User: The target is a Mrr domain-containing type IV restriction endonuclease protein from Halobacteria.

Target sequence: MSTQAKAGEMLVGAYHKFIGDCDFVTYQKTSLDTQTEVDVVGVDLDGEQEIYACEVVTHLGGMGYGSYQENRDRLERKFKRAEKLVTTEYDTAGTYTFQLWSLNTPKGLVTPLSELADEFEDDTGYELELVMNDDYTERIQDLRDLASSKNAQTNDLAFRFLQIFENLS

Starting binder: VSAELREQVEIIAEIALLAPDPDADELERMVRAAREIVAELFPDRSPEEQRELRRLFAAVLRQLIREERRAAR

Folding the sequences together gives this model.
């Protein structure tokens, strides 16, 4: 896995840990039974357990995947496998939320992915949240704003870097 | 410097491009601040290790900036 991919995952993990109040975050979650890998899993243990299962990309679509329909179908399969993995691994959770985090999503994929999210919810009963383009940037800005105001040292590498960067003198 | 530390520094350089979504002024500021950034991220490392890590951070960040500019053409 590339350092760009790791950076993206760690940033989303930091979002869930510090903005989303997840108690912990797991990266590259796998299970032999499902033969799949989920990029980021956030776990919030307060009350009924809440699970966030995230796929993280920097640039979605285009390279080597053919049409926008083929990209949409590949993501559909990925989220179906993620749903099976997390509902099996965290079988007592109260809610499951699935997310696509994408810094750059081509305009032509926005509508197909919105349709995918609707179909996923119809099929599974669980939300597939699309954090794309401006929505991605806005959430990361919220994380930066928190990092700017939180002075206590943290042990999360991505969030600690943001704390330092936002407070450079 | 261990392979793990080098990777962490490379990841941080990538985060600097992804999370801040910086303009050129912000990127130059990060390069100039590499000493402060590394000293704060890795305070328990020796001065020689910190010098190596800050040089690596600045070098990786400059390379990523060049790659971003080529891709934008």
């Amino acid at each position: 896995m590339s350092t760009q991919a790791k950076a993206g995952e760690m940033l989303v993990g930091a979002y869930h840990k510090f903005i989303g109040d997840c108690d912990f975050v797991t990266y590259q979650k796998t299970s032999l039974d499902t033969q799949t890998e989920v990029d980021v899993v956030g776990v919030d243990l307060d009350g009924e357990q809440e699970i966030y299962a995230c796929e993280v990309v920097t640039h979605l679509g285009g390279m080597g995947y053919g049409s926008y329909q083929e990209n949409r179908d590949r993501l559909e399969r990925k989220f179906k496998r993620a749903e099976k993995l997390v509902t099996t691994e965290y079988d007592t959770a109260g809610t499951y939320t699935f997310q696509l985090w994408s810094l750059n999503t081509p305009k032509g994929l926005v509508t197909p992915l919105s349709e995918l999210a609707d179909e996923f919810e119809d099929d599974t009963g669980y939300e597939l949240e699309l954090v794309m383009n401006d929505d991605y940037t806005e959430r990361i800005q919220d994380l930066r704003d928190l990092a700017s105001s939180k002075n206590a040292q943290t042990n999360d590498l991505a969030f600690r870097f943001l704390q330092i960067f936002e407070n450079l003198s | 410097v261990s392979a793990e530390l080098r990777e962490q520094v490379e990841i941080i350089a990538e985060i600097a491009l992804l999370a801040p979504d910086p303009d050129a002024d912000e990127l130059e500021r990060m390069v100039r601040a590499a000493r402060e950034i590394v000293a704060e991220l890795f305070p328990d490392r020796s001065p020689e290790e910190q010098r190596e890590l800050r040089r690596l951070f600045a070098a990786v960040l400059r390379q990523l900036i060049r790659e971003e500019r080529r891709a934008a053409r």

Reply: All structures and binding changes here are computed, not measured.

User: Explain what p.Leu18Phe/p.Ile37Val does to binding.

Reply: It greatly impairs predicted binding. The binder shifts, and its residue 18, on helix 1, leaves target Ala7 for Arg144, Leu162 and Phe165. The smaller Val37, on helix 2, keeps target Phe161 and Ile164 but loses Leu168. Either change could be responsible.

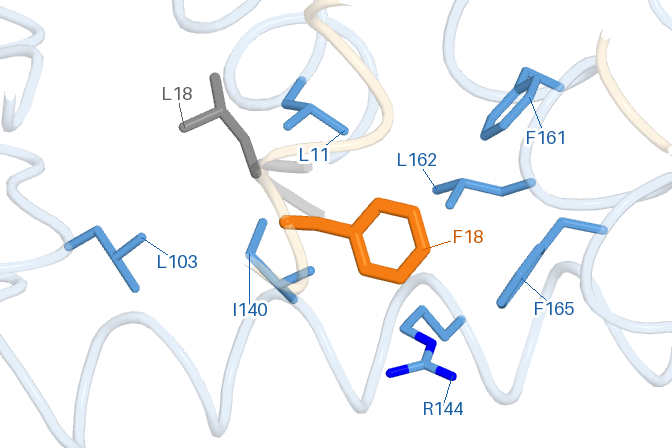
Binder p.Leu18Phe, old side chain gray and new orange, with target residues including Arg144, Leu162 and Phe165 in blue. Dashes in these pictures mark polar contacts in a single prediction; the discussion ignores those that don't recur across predictions.

User: Gain, loss or no change from p.Glu40Gln/p.Ala59Arg?

Reply: A predicted gain, making this design the template. On binder helix 2, neutral Gln40 gives up glutamate's salt bridge to target Arg160 but still rests against Ile164. Position 59, on helix 3, has no stable contact either way. Binder Glu14 gains a hydrogen bond to target Thr3, but the cause of the improvement is unclear.

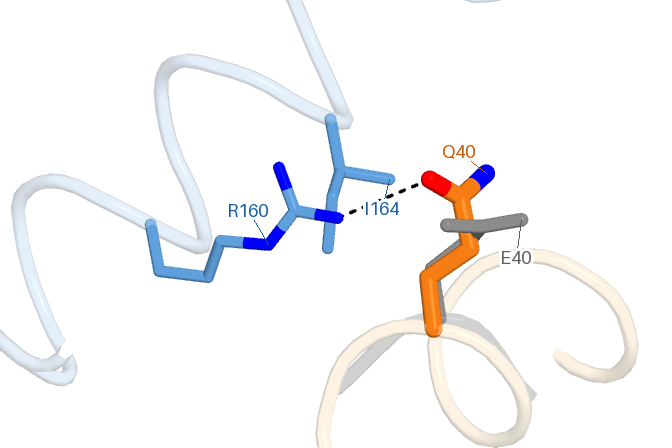
Binder p.Glu40Gln with target Arg160 and Ile164.

User: Is p.Leu18Met/p.Leu41Arg likely to be harmful?

Reply: Yes, likely very harmful, with no reliable placement of the binder. In the template, Leu18 touches target Ala7 and Leu11, while Leu41 meets target Arg160, Phe161 and Ile164. Arginine may be poorly suited to that largely hydrophobic patch with its positive neighbour, though methionine could contribute too.

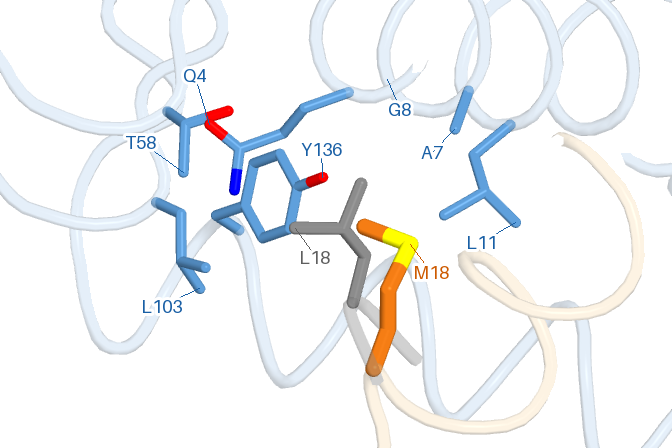
Binder p.Leu18Met overlaid on the template's pose, with target Ala7, Leu11 and Thr58.

User: Does p.Pro20Tyr reduce binding to the target?

Reply: No, it increases predicted binding, and the template takes it on. In the binder's loop after helix 1, proline touched target Thr137 and Ile140. Tyrosine instead lies against Arg144, Leu162, Phe165 and Glu166, hydrogen-bonding to Glu166. A large ring with a polar tip seems to suit this mixed surface. Target Arg144 also loses its salt bridge to binder Glu26 and gains a hydrogen bond to binder Ala19's backbone.

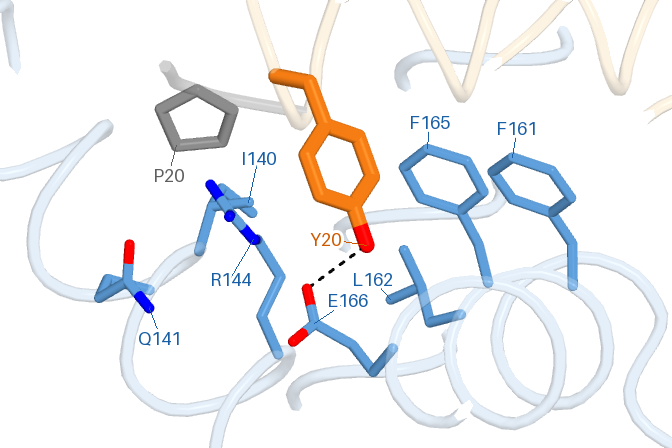
Binder p.Pro20Tyr with target Arg144, Leu162, Phe165 and Glu166.

User: What happens to binding in the p.Glu14His/p.Ala19Glu variant?

Reply: It likely drops sharply. The binder shifts, and both helix 1 positions disengage: 14 from target Thr3, Gln4 and Ala7, and 19 from Arg144. Binder Leu18 also leaves target Ala7. The two substitutions' effects cannot be separated.

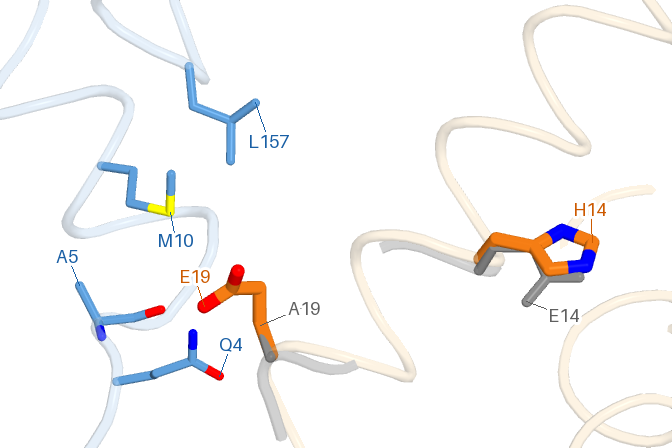
Binder p.Glu14His/p.Ala19Glu, with the template overlaid on the variant's pose, near target Gln4, Ala5, Met10 and Leu157.

User: Explain what p.Ile15Ser/p.Leu41Glu does to binding.

Reply: It severely impairs modelled binding. Binder Ile15 sat among target Ala7, Leu11, Ala158 and Phe161, and Leu41 against target Arg160 and Ile164. The binder now lies differently, with neither replacement holding a contact. Turning two hydrophobic side chains polar probably removes important packing.

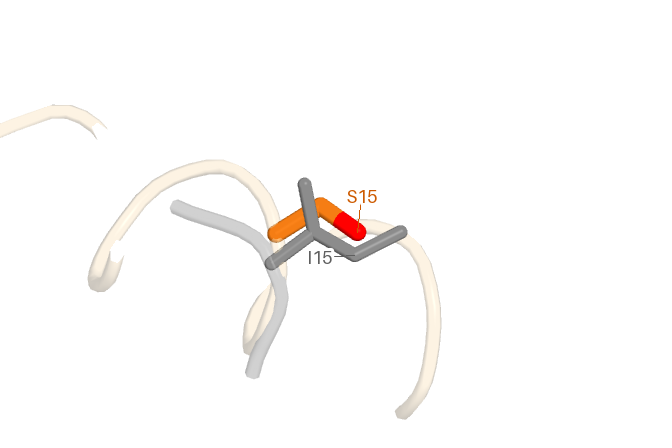
Binder p.Ile15Ser, with the template overlaid on the variant's pose and no target residue near enough to draw.

User: Gain, loss or no change from p.Glu10Asp/p.Ala16Gln?

Reply: A large predicted loss, leaving no dependable binding arrangement. Binder Glu10 only grazed target Thr3, whereas Ala16 sat against target Phe161. Glutamine may be too big or polar for that spot, although it is not tried alone.

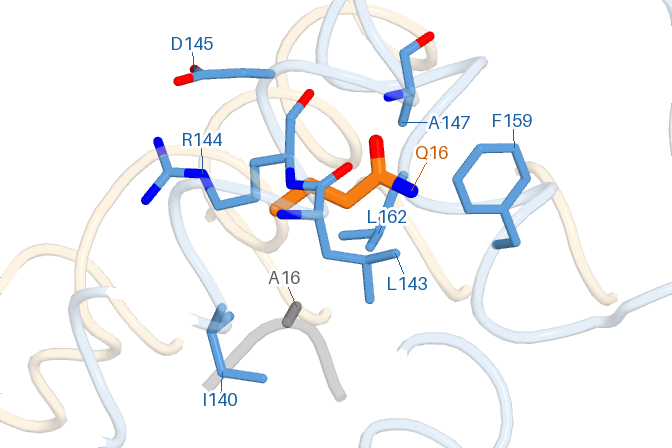
Binder p.Ala16Gln overlaid on the template's pose, with target Ile140, Arg144 and Leu162.

User: Is p.Glu68Thr likely to be harmful?

Reply: No, likely neutral, and the template stays. Glu68, on binder helix 3, only brushes target His59, and threonine makes no lasting contact, so little seems at stake.

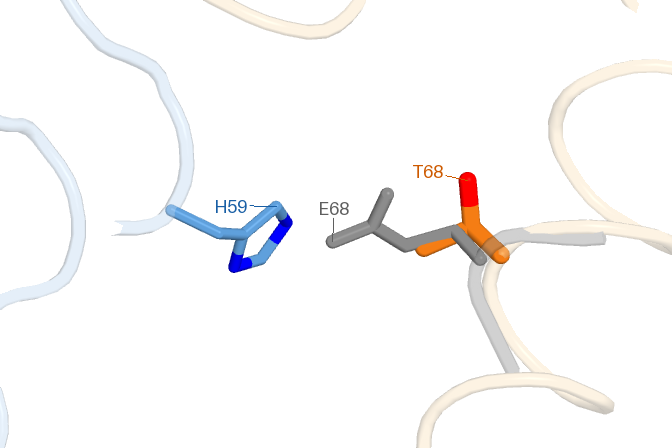
Binder p.Glu68Thr with target His59.

User: Does p.Glu14Arg/p.Glu36Ile reduce binding?

Reply: Yes, predicted binding falls greatly, and the binder's position becomes uncertain. Binder Glu14 lay against target Thr3, Gln4 and Ala7, and Glu36 against target Leu168. One substitution reverses a charge and the other removes one, but the contacts do not reveal which matters.

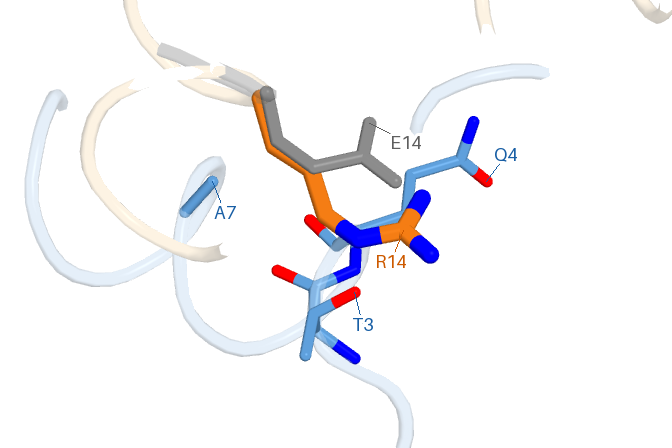
Binder p.Glu14Arg overlaid on the template's pose, with target Thr3, Gln4 and Ala7.

User: What happens to binding in the p.Glu7Gln variant?

Reply: It likely stays put, and the template keeps glutamate. Binder Glu7's salt bridge to target Lys6 disappears with nothing replacing it, suggesting this charge pair contributes little.

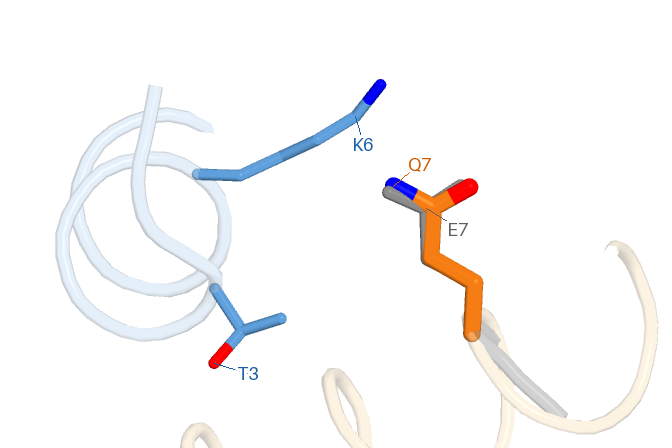
Binder p.Glu7Gln with target Thr3 and Lys6.

User: Explain what p.Glu26Ala/p.Ala33Gln does to binding.

Reply: It enhances predicted binding, and both helix 2 substitutions join the template. Binder Glu26 had no stable contact, whereas alanine nestles against target Phe165. Binder Ala33 hardly reached target Leu168; the longer glutamine leans on it and hydrogen-bonds to Ser169's backbone. Binder Arg29 also gains a hydrogen bond to target Leu168's backbone. Together these plausibly secure the target's C-terminal end.

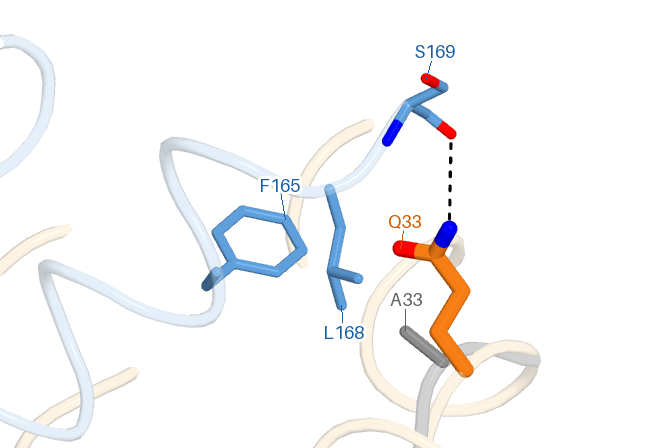
Binder p.Ala33Gln with target Phe165, Leu168 and Ser169.

User: Gain, loss or no change from p.Ile15Val/p.Ala19Val?

Reply: Essentially no predicted change, so neither is kept. Binder Val15 retains target Ala7 and Phe161 but loses Ala158. Binder position 19 trades its backbone hydrogen bond to target Arg144 for packing against Leu11, Ile140, Arg144 and Leu162. Both stay hydrophobic, and their effects may cancel.

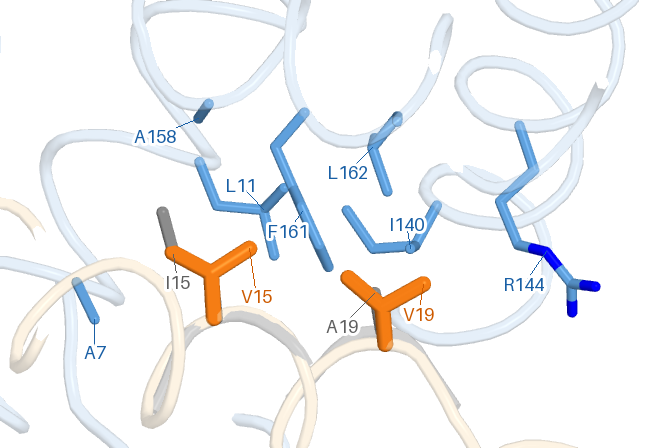
Binder p.Ile15Val/p.Ala19Val with target Ala7, Leu11, Ile140, Arg144, Phe161 and Leu162.

User: Is p.Glu7Asn/p.Ile12Val likely to be harmful?

Reply: No, likely neutral, leaving the template as it is. Binder Asn7 loses the salt bridge to target Lys6 and just skims Thr3, again suggesting that pairing is dispensable. Binder Val12 preserves isoleucine's contacts with target Leu157 and Phe161.

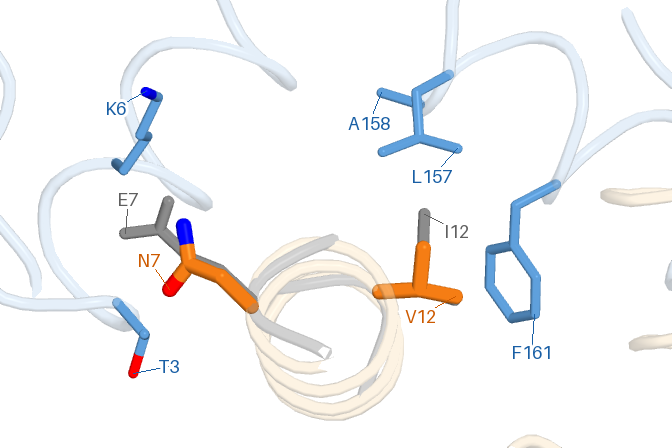
Binder p.Glu7Asn/p.Ile12Val with target Thr3, Lys6, Leu157 and Phe161.

User: Does p.Met30Tyr/p.Gln33Ser reduce binding?

Reply: Yes, it is predicted to reduce it. Binder Tyr30 keeps methionine's contact with target Phe165 but loses Phe161. The short Ser33 scarcely reaches target Leu168 and loses the hydrogen bond to Ser169. Binder Arg29's hydrogen bond goes too. Helix 2 appears to loosen its hold, through either substitution or both.

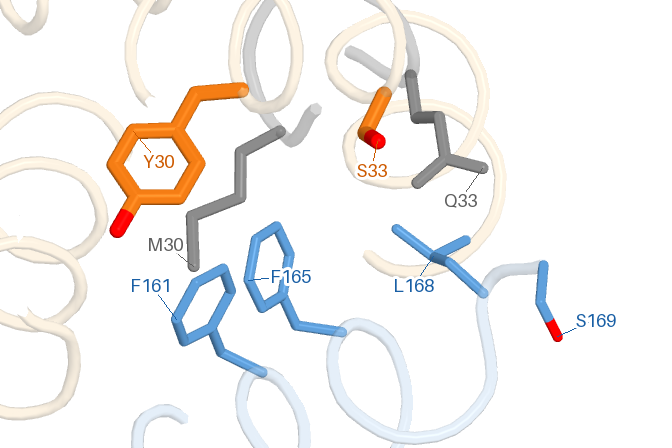
Binder p.Met30Tyr/p.Gln33Ser with target Phe161, Phe165, Leu168 and Ser169.

User: What happens to binding in the p.Ala19Asp/p.Ala26Trp variant?

Reply: It likely plummets, with no trustworthy complex emerging. Binder Ala19's backbone bonded to target Arg144, and Ala26 touched target Phe165. Tryptophan may crowd the latter site. Aspartate may also clash chemically with the hydrophobic residues that Val19 reached, which would fit the glutamate result.

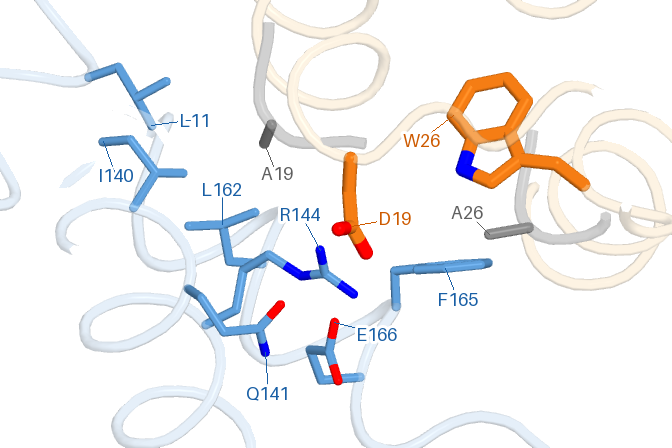
Binder p.Ala19Asp/p.Ala26Trp overlaid on the template's pose, with target Leu11, Ile140, Arg144 and Phe165.

User: Explain what p.Leu18Lys/p.Phe57Tyr does to binding.

Reply: It greatly impairs predicted binding, and the binder cannot be placed with confidence. Binder Leu18 rested on target Ala7, Leu11 and Thr58, a mostly nonpolar setting for a charged lysine. Binder Phe57, on helix 3, only grazed target Phe161. Every design replacing Leu18 fares badly, hinting that its shape matters, though each carries a second substitution.

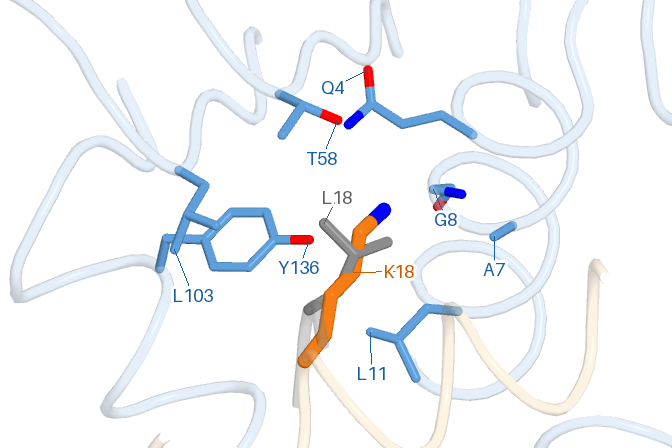
Binder p.Leu18Lys overlaid on the template's pose, with target Ala7, Leu11 and Thr58.

User: Which design is best overall?

Reply: The one carrying p.Pro20Tyr/p.Glu26Ala/p.Ala33Gln/p.Glu40Gln/p.Ala59Arg. It is predicted to bind far better than the starting binder, with a confidently modelled interface.

Its sequence: VSAELREQVEIIAEIALLAYDPDADALERMVRQAREIVAQLFPDRSPEEQRELRRLFARVLRQLIREERRAAR

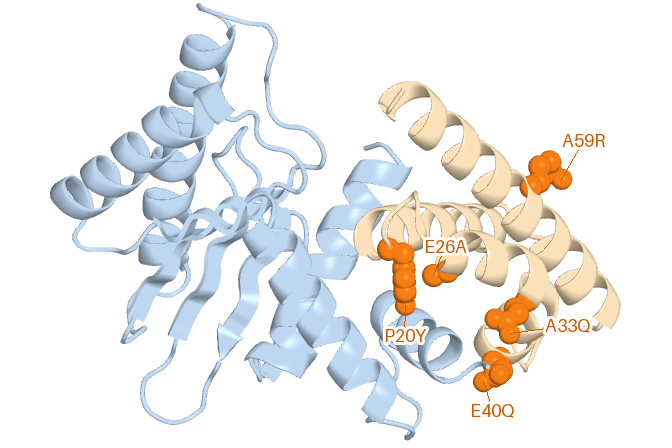
The final complex, target pale blue and binder pale orange, with side chains that differ from the start as orange spheres.

User: What does this target want from a binder?

Reply: The predictions favor hydrophobic packing around target Ala7, Leu11, Leu157, Phe161, Ile164 and Phe165. The binder supplies it from helix 1, through Ile11, Ile12, Ile15, Ala16 and Leu18, and from helix 2, through Met30, Ile37 and Leu41. Valine appears tolerated at 12, and at 15 and 19 together.

At the edges, they favor binder Tyr20 reaching target Glu166, the clearest single improvement, and a small residue at 26 paired with Gln33, which reaches the target's terminal backbone. The salt bridges from binder positions 7 and 40 look dispensable.

They disfavor polar or charged replacements at binder positions 15, 16, 18 and 41, acids at 19, great bulk at 26, and replacing Glu14 with histidine or arginine. These warnings all come from paired substitutions, so individual blame remains uncertain.